The site on L-2-amino-thiazoline-4-carboxylic acid hydrolase from Bacillota poses a problem of mixed chemistry. A largely helical patch of aliphatic and aromatic side chains lies beside charged ones, so a binder has to cover a greasy surface while leaving polar groups with water or a partner. All structures and binding effects described here are predicted by computation and have not been measured in a laboratory.

Target sequence: MLLKIIQFYMPEFIKKKKLNELFRLTADAFQSELPELQGFSFAACLTKYALFTKEQAERYVQSGCPLEEVKHRLYQNSWIFGQKLRKSLQIGTWEEAVTALKAIYKVIGIDFQYDRQGEIIIKQCFFSKYYSGEVCSLVSSLDEGLAAGLSGGGRLCFYQRITEGGSCCKGYFSGGL

Starting minibinder, 72 residues: MSIAEAREEIAILKTQAFGYFAKISDVDDKLDEDPDNEDLIEEERQLVMKLAVKAKRLIAVSFELARKLANQ

Computed backbone of the complex, before any changes:
Amino acid sequence: MLLKIIQFYMPEFIKKKKLNELFRLTADAFQSELPELQGFSFAACLTKYALFTKEQAERYVQSGCPLEEVKHRLYQNSWIFGQKLRKSLQIGTWEEAVTALKAIYKVIGIDFQYDRQGEIIIKQCFFSKYYSGEVCSLVSSLDEGLAAGLSGGGRLCFYQRITEGGSCCKGYFSGGL
Amino acid sequence: MSIAEAREEIAILKTQAFGYFAKISDVDDKLDEDPDNEDLIEEERQLVMKLAVKAKRLIAVSFELARKLANQ
Repeated sequence: MLLKIIQFYMPEFIKKKKLNELFRLTADAFQSELPELQGFSFAACLTKYALFTKEQAERYVQSGCPLEEVKHRLYQNSWIFGQKLRKSLQIGTWEEAVTALKAIYKVIGIDFQYDRQGEIIIKQCFFSKYYSGEVCSLVSSLDEGLAAGLSGGGRLCFYQRITEGGSCCKGYFSGGL
Repeated sequence: MSIAEAREEIAILKTQAFGYFAKISDVDDKLDEDPDNEDLIEEERQLVMKLAVKAKRLIAVSFELARKLANQ
């Protein structure tokens, strides 16, 4: 019911509330301070989010330290977020999980397309103008966790990225509900 | 219904839908802290049903307005 409604209409305050939740869990995973978000539009907060994730991912990549711990925190925090959305949207089927992920990505500027064989195509990604390939690869842990939490264990995996010179992002999403 | 009447109804319906979204958001916050609370689950279900009534009407009136504007 709610999933069908949000595909047609989602108020700006809901978009901003969910983005702020995502921003907080992302900042926590990077062990970083959350920048000021109060008083900004959704579009401004989304730009702040892209710049923040770029900067924090670069910090970890440039440190030379192993990335497994930050990848794990990103995955776990987004898994919890995805599970909450699964419950609130009353997602009970794989098709509903795919629809919900597509709707979430549309809100943040990612044109997520899914075929019946499980293949993902993204031709436009808001974040691709900010991210290097290494940054995108690190931040993908957040996408993987969100998708898994939303779908009850589904696996999102990318094998081609715009940030690595591809004409589009390509991947698979399968194995859940 | 006239164009002016359709525009007025859309504005009212958006205000009503906004109110239901705000209430659902508040119930979601409470469910985050108490996820198996059956009273909260039922409250959210009732709010979603009320929102659906307004959303269905909003869609219908929006299409009617679009049709009238195309015929001007």

The binder starts with two helices against the site. On helix 1, its F18, F21 and A22 meet the hydrophobic stretch from target I5 to I14, while its S25 and D29 engage target K17. Helix 2 lies against target M1, L2, I5 and F8. Each mutant is made from, and compared with, the best design so far.

## D28N

D28N, in helix 1, is predicted to leave binding about the same. Both aspartate and asparagine only graze target S88. The two have nearly the same shape, which suggests that the negative charge contributes little here. The starting design stays in place.

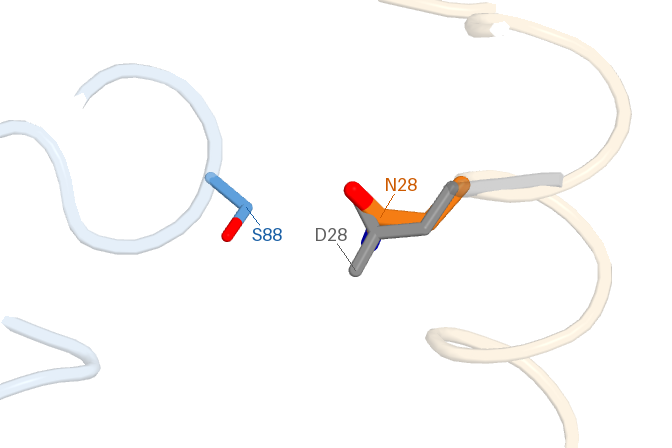
Binder mutation D28N beside target S88, with the old side chain in gray, the new one in orange and target residues in blue. The close-ups each come from a single predicted structure, whose polar contacts are dashed; some don't hold up in repeat predictions, and the text doesn't count them.

## S25E

S25E, also in helix 1, is predicted to diminish binding. The serine hydrogen-bonds to target K17, with a backbone hydrogen bond as well, whereas the mutant cannot be placed reliably on the target. Glutamate might seem a natural partner for lysine, but it is probably too long for a spot that serine already reaches from. S25 is kept.

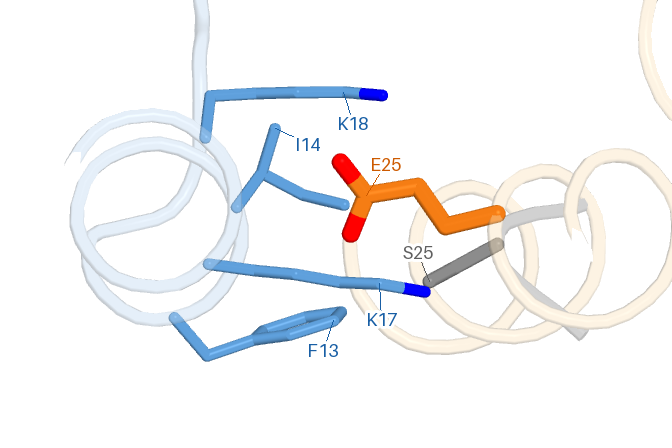
S25E overlaid on the earlier design's pose, with target F13, I14, K17 and K18.

## I59K

In helix 2, I59K is predicted to boost binding. Lysine rests against target F8, as isoleucine did, and elsewhere the backbone hydrogen bond between binder S25 and target K17 is lost. These contacts do not explain the gain, although lysine may suit an interface edge by laying its carbon chain on the ring and leaving its charge in water. This mutant becomes the best design so far, and I59K is carried forward.

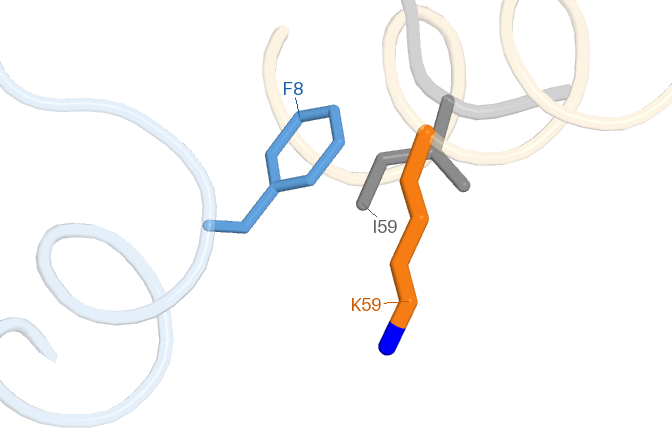
I59K beside target F8.

## D28T

D28T is predicted to diminish binding sharply. The aspartate makes only glancing contact with target S88, yet with threonine no dependable bound arrangement emerges. Since asparagine was tolerated, lost charge is an unlikely cause. Threonine branches close to the backbone and may disturb helix 1, though the contacts cannot confirm this. The mutation is dropped.

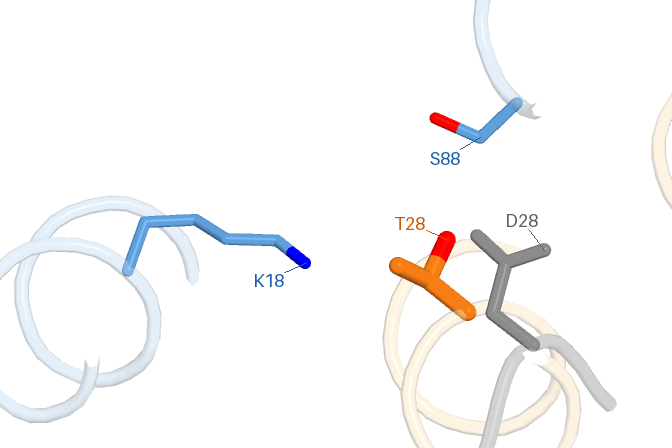
D28T with target K18 and S88.

## A22K

With A22K, predicted binding is essentially unchanged. Alanine at this helix 1 position touches target F13, and lysine does the same without finding a new partner. There seems to be room for a longer, flexible side chain but no reward for it, so A22 stays.

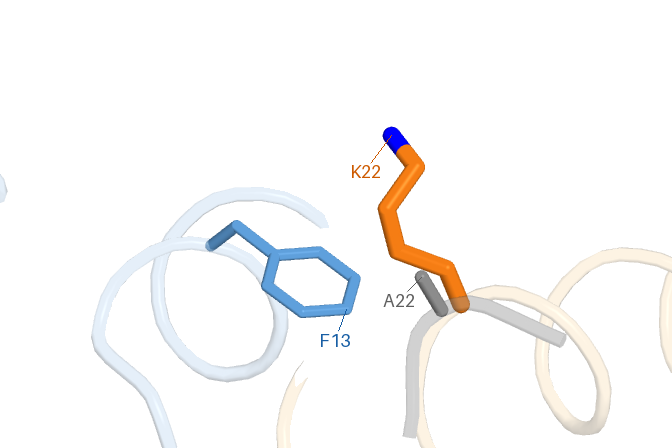
A22K beside target F13.

## S25F

S25F is predicted to diminish binding greatly. Phenylalanine cannot supply the serine's hydrogen bond to target K17, and the mutant has no well-defined position on the target. Together with S25E, this suggests that the spot needs a small polar residue, with a bulky nonpolar ring fitting even less well than a flexible acid. Serine is retained.

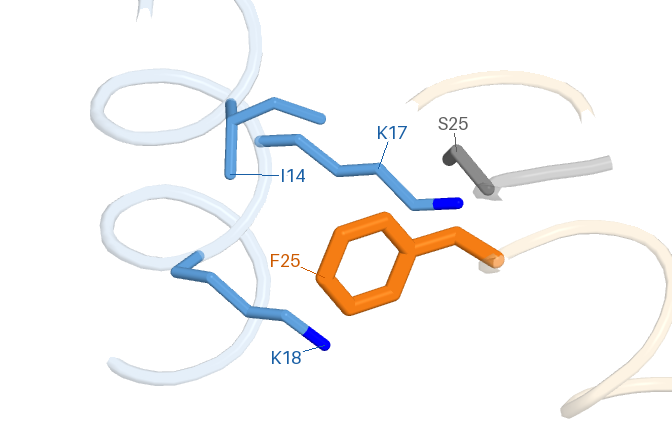
S25F with target I14, K17 and K18.

## L58V

In helix 2, L58V is predicted to diminish binding by a wide margin. In the best design so far, the leucine leans on target Y9, while the valine mutant yields no trustworthy model of the complex. Valine is also hydrophobic, but it is shorter and less suited to a helix, so it may both fall short of the ring and unsettle the backbone. L58 is kept.

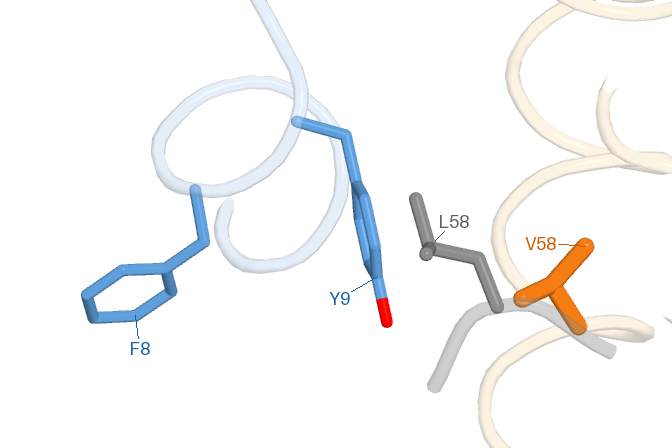
L58V beside target F8 and Y9.

## F21L

F21L is predicted to diminish binding severely. From helix 1, the phenylalanine reaches into the middle of the hydrophobic patch, touching target L2, I5, I6, Y9, P11, F13 and I14. With leucine, the binder's placement becomes uncertain. The likely reason is that a smaller, branched side chain cannot fill the space as a broad, flat ring does. The mutation is set aside.

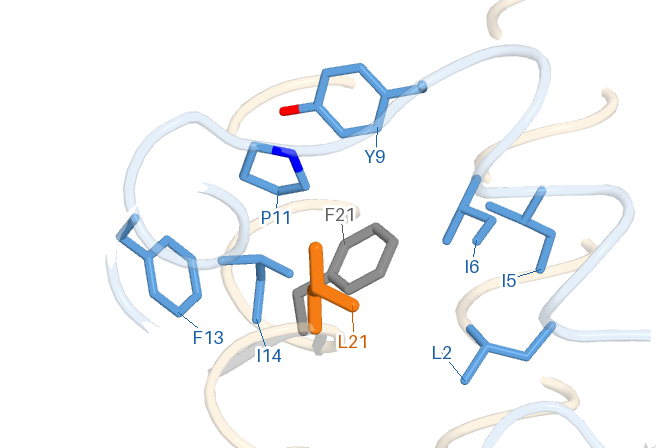
F21L overlaid on the earlier design's pose, with target residues including I5, I6, Y9, P11 and I14.

## F18W

F18W, a turn earlier in helix 1, is predicted to diminish binding steeply. Phenylalanine here lies against target F13, but the tryptophan mutant settles into no convincing complex. Although the larger ring system offers more hydrophobic surface, it may crowd the target and keep the rest of the helix from seating. It is not carried forward.

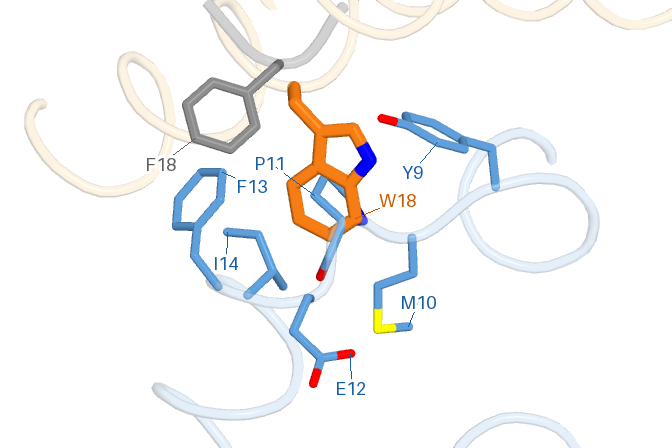
F18W overlaid on the earlier design's pose, with target Y9 through I14.

## D29Q

D29Q is predicted to diminish binding strongly. This helix 1 aspartate forms a salt bridge with target K17, although it also sits near the like charge of target E21. Neutral glutamine would remove both the attraction and the repulsion, and the mutant cannot be positioned with confidence. The salt bridge appears to be worth more than the repulsion costs, so D29 stays.

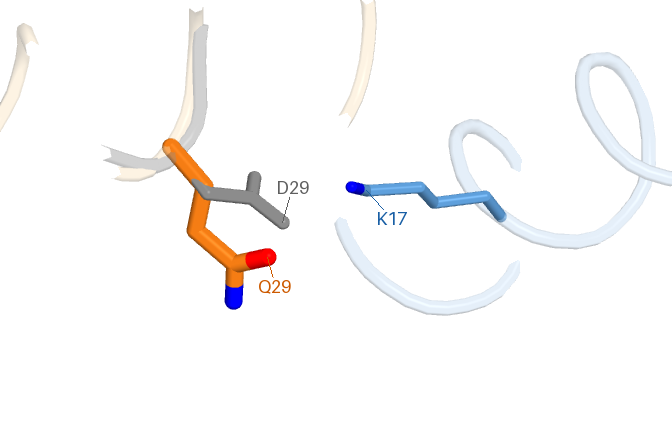
D29Q overlaid on the earlier design's pose, with target K17.

## F18N

F18N is predicted to boost binding greatly. Where phenylalanine touched only target F13, asparagine hydrogen-bonds to target Y9 and fits against both P11 and F13. Binder F21 loses its own contact with target F13 in the process. Read alongside F18W, the result suggests that a compact side chain with a polar partner suits this position better than aromatic bulk. F18N+I59K is now the best design so far.

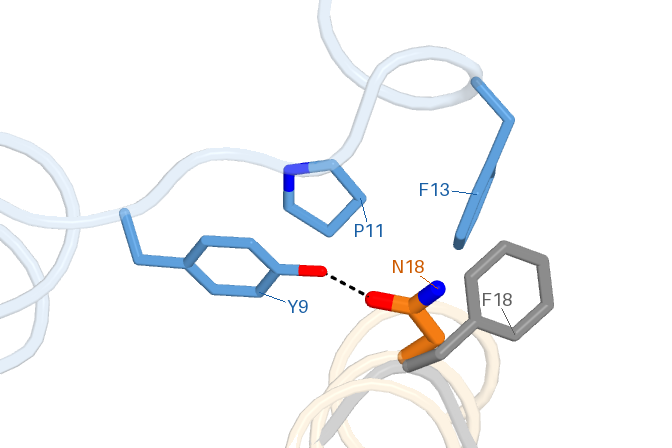
F18N with target Y9, P11 and F13.

## F21Y

F21Y is predicted to make little difference to binding. Tyrosine preserves the ring's contacts with target I6, Y9, P11 and I14, gives up the one with I5, and adds a hydrogen bond to the backbone of Y9. The new bond may simply offset the lost packing and the cost of taking a hydroxyl out of water. The design keeps F21.

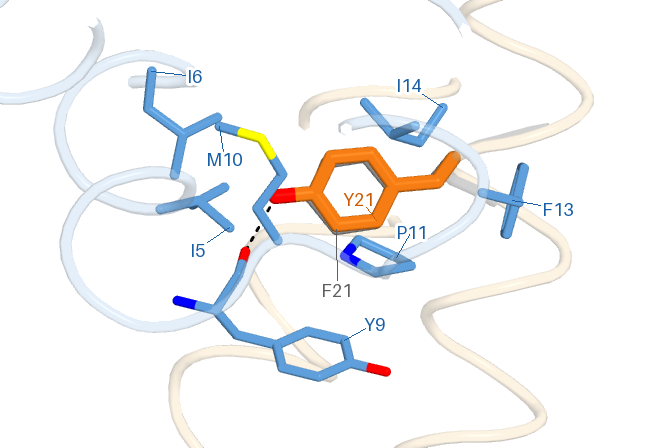
F21Y among target residues including I5, I6, Y9, P11 and I14.

## F21E

F21E is predicted to diminish binding drastically. It removes the ring that nestles among target I5, I6, Y9, P11 and I14, and no reliable binding mode remains. Glutamate probably covers this surface poorly while bringing a charge that is costly to bury. The best design so far is unchanged.

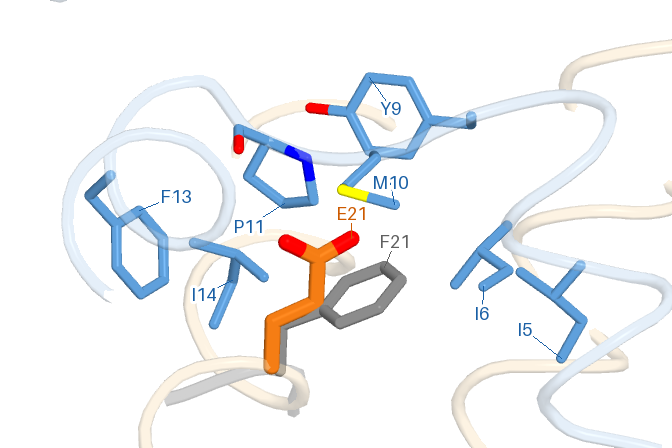
F21E overlaid on the earlier design's pose, with target residues including I5, I6, Y9, P11 and I14.

## L51W

In helix 2, L51W is predicted to diminish binding heavily. Leucine sits against target I5, whereas the tryptophan mutant has no clear placement from which to read contacts. One plausible reading is that the helices meet too closely here to admit so large and rigid a side chain. L51 is retained.

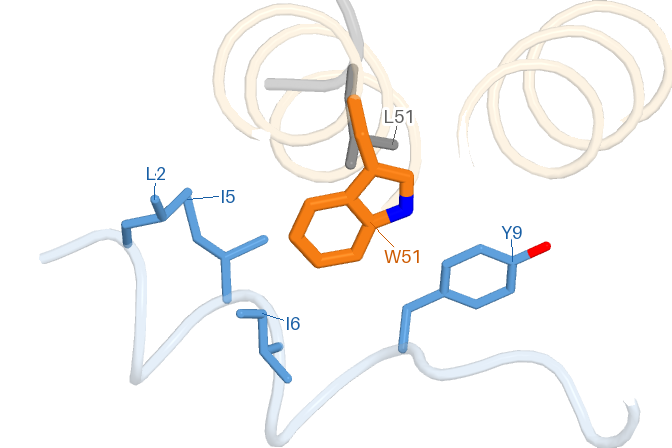
L51W with target L2, I5, I6 and Y9.

## F21R

F21R is predicted to diminish binding sharply. Phenylalanine's packing in the patch around target I6, Y9 and P11 gives way to an uncertain complex. Arginine has a long carbon chain and a flat tip, but these apparently cannot stand in for a neutral ring. With leucine and both signs of charge faring badly, and tyrosine tolerated, aromatic shape looks like the requirement. F21 stays.

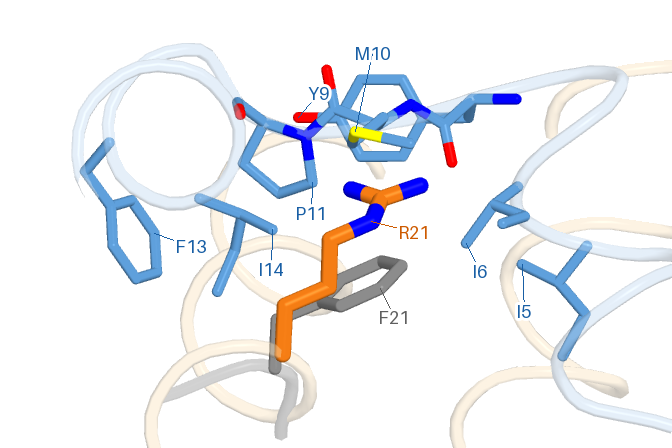
F21R overlaid on the earlier design's pose, with target residues including I5, I6, Y9, P11 and I14.

## L58D

L58D is predicted to diminish binding. Leucine now touches both target F8 and Y9, while aspartate holds no consistent contact with the target, and the mutation is dropped. Like valine, aspartate may be too short for these rings, and its charge is a poor match for them. The contacts do not explain why valine cost more, and the two mutants were made from different designs.

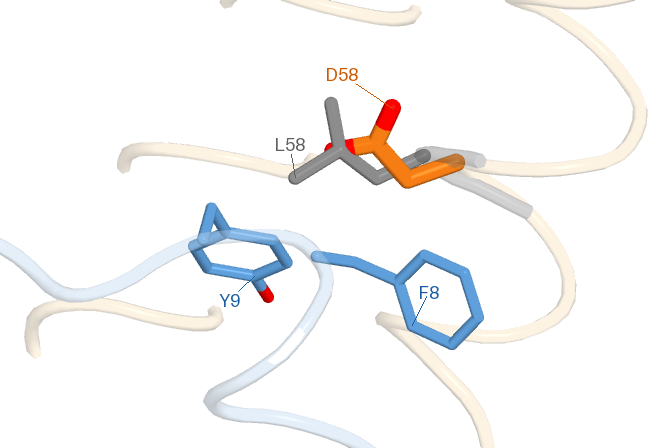
L58D beside target F8 and Y9.

## The best design

The best design overall is F18N+I59K. Together these mutations are predicted to boost binding greatly over the starting design, and the interface is modelled with confidence.

Final sequence: MSIAEAREEIAILKTQANGYFAKISDVDDKLDEDPDNEDLIEEERQLVMKLAVKAKRLKAVSFELARKLANQ

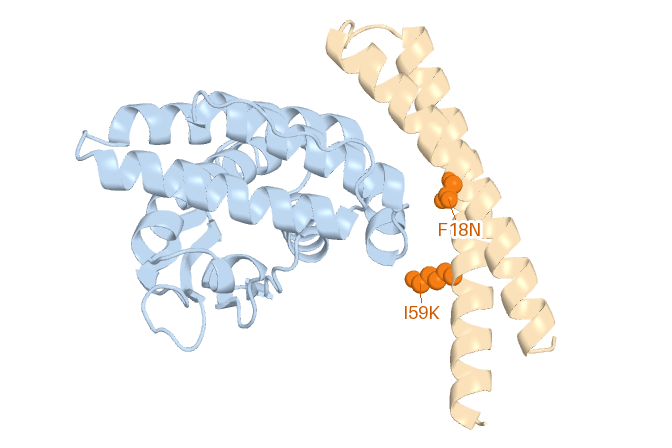
The whole final complex, with the target in pale blue, the binder in pale orange and the side chains changed by F18N+I59K as orange spheres.

## What this target wants

The predictions favor an aromatic ring at binder position 21, seated among target I5, I6, Y9, P11 and I14. Phenylalanine fills this role, and tyrosine does about as well. Around it they favor leucine at binder 51, against target I5, and at binder 58, against target F8 and Y9. Binder V48, A52 and A55 extend the cover over target M1, L2 and I5, while binder K14 and D32 touch target Y9 and K84 respectively, but none of these positions was varied.

The favored polar contacts come from short side chains: asparagine at binder 18 for target Y9, and serine at 25 with aspartate at 29 for target K17. Lysine is preferred to isoleucine at binder 59, beside target F8. There is some latitude at binder 22, which accepts lysine, and at 28, which accepts asparagine.

On the binder, the predictions argue against large rings at 18, 25 and 51, glutamate at 25, leucine or a charge at 21, shorter side chains at 58, and trading the acid at 29 for glutamine. They also disfavor threonine at 28, even though that position scarcely meets the target.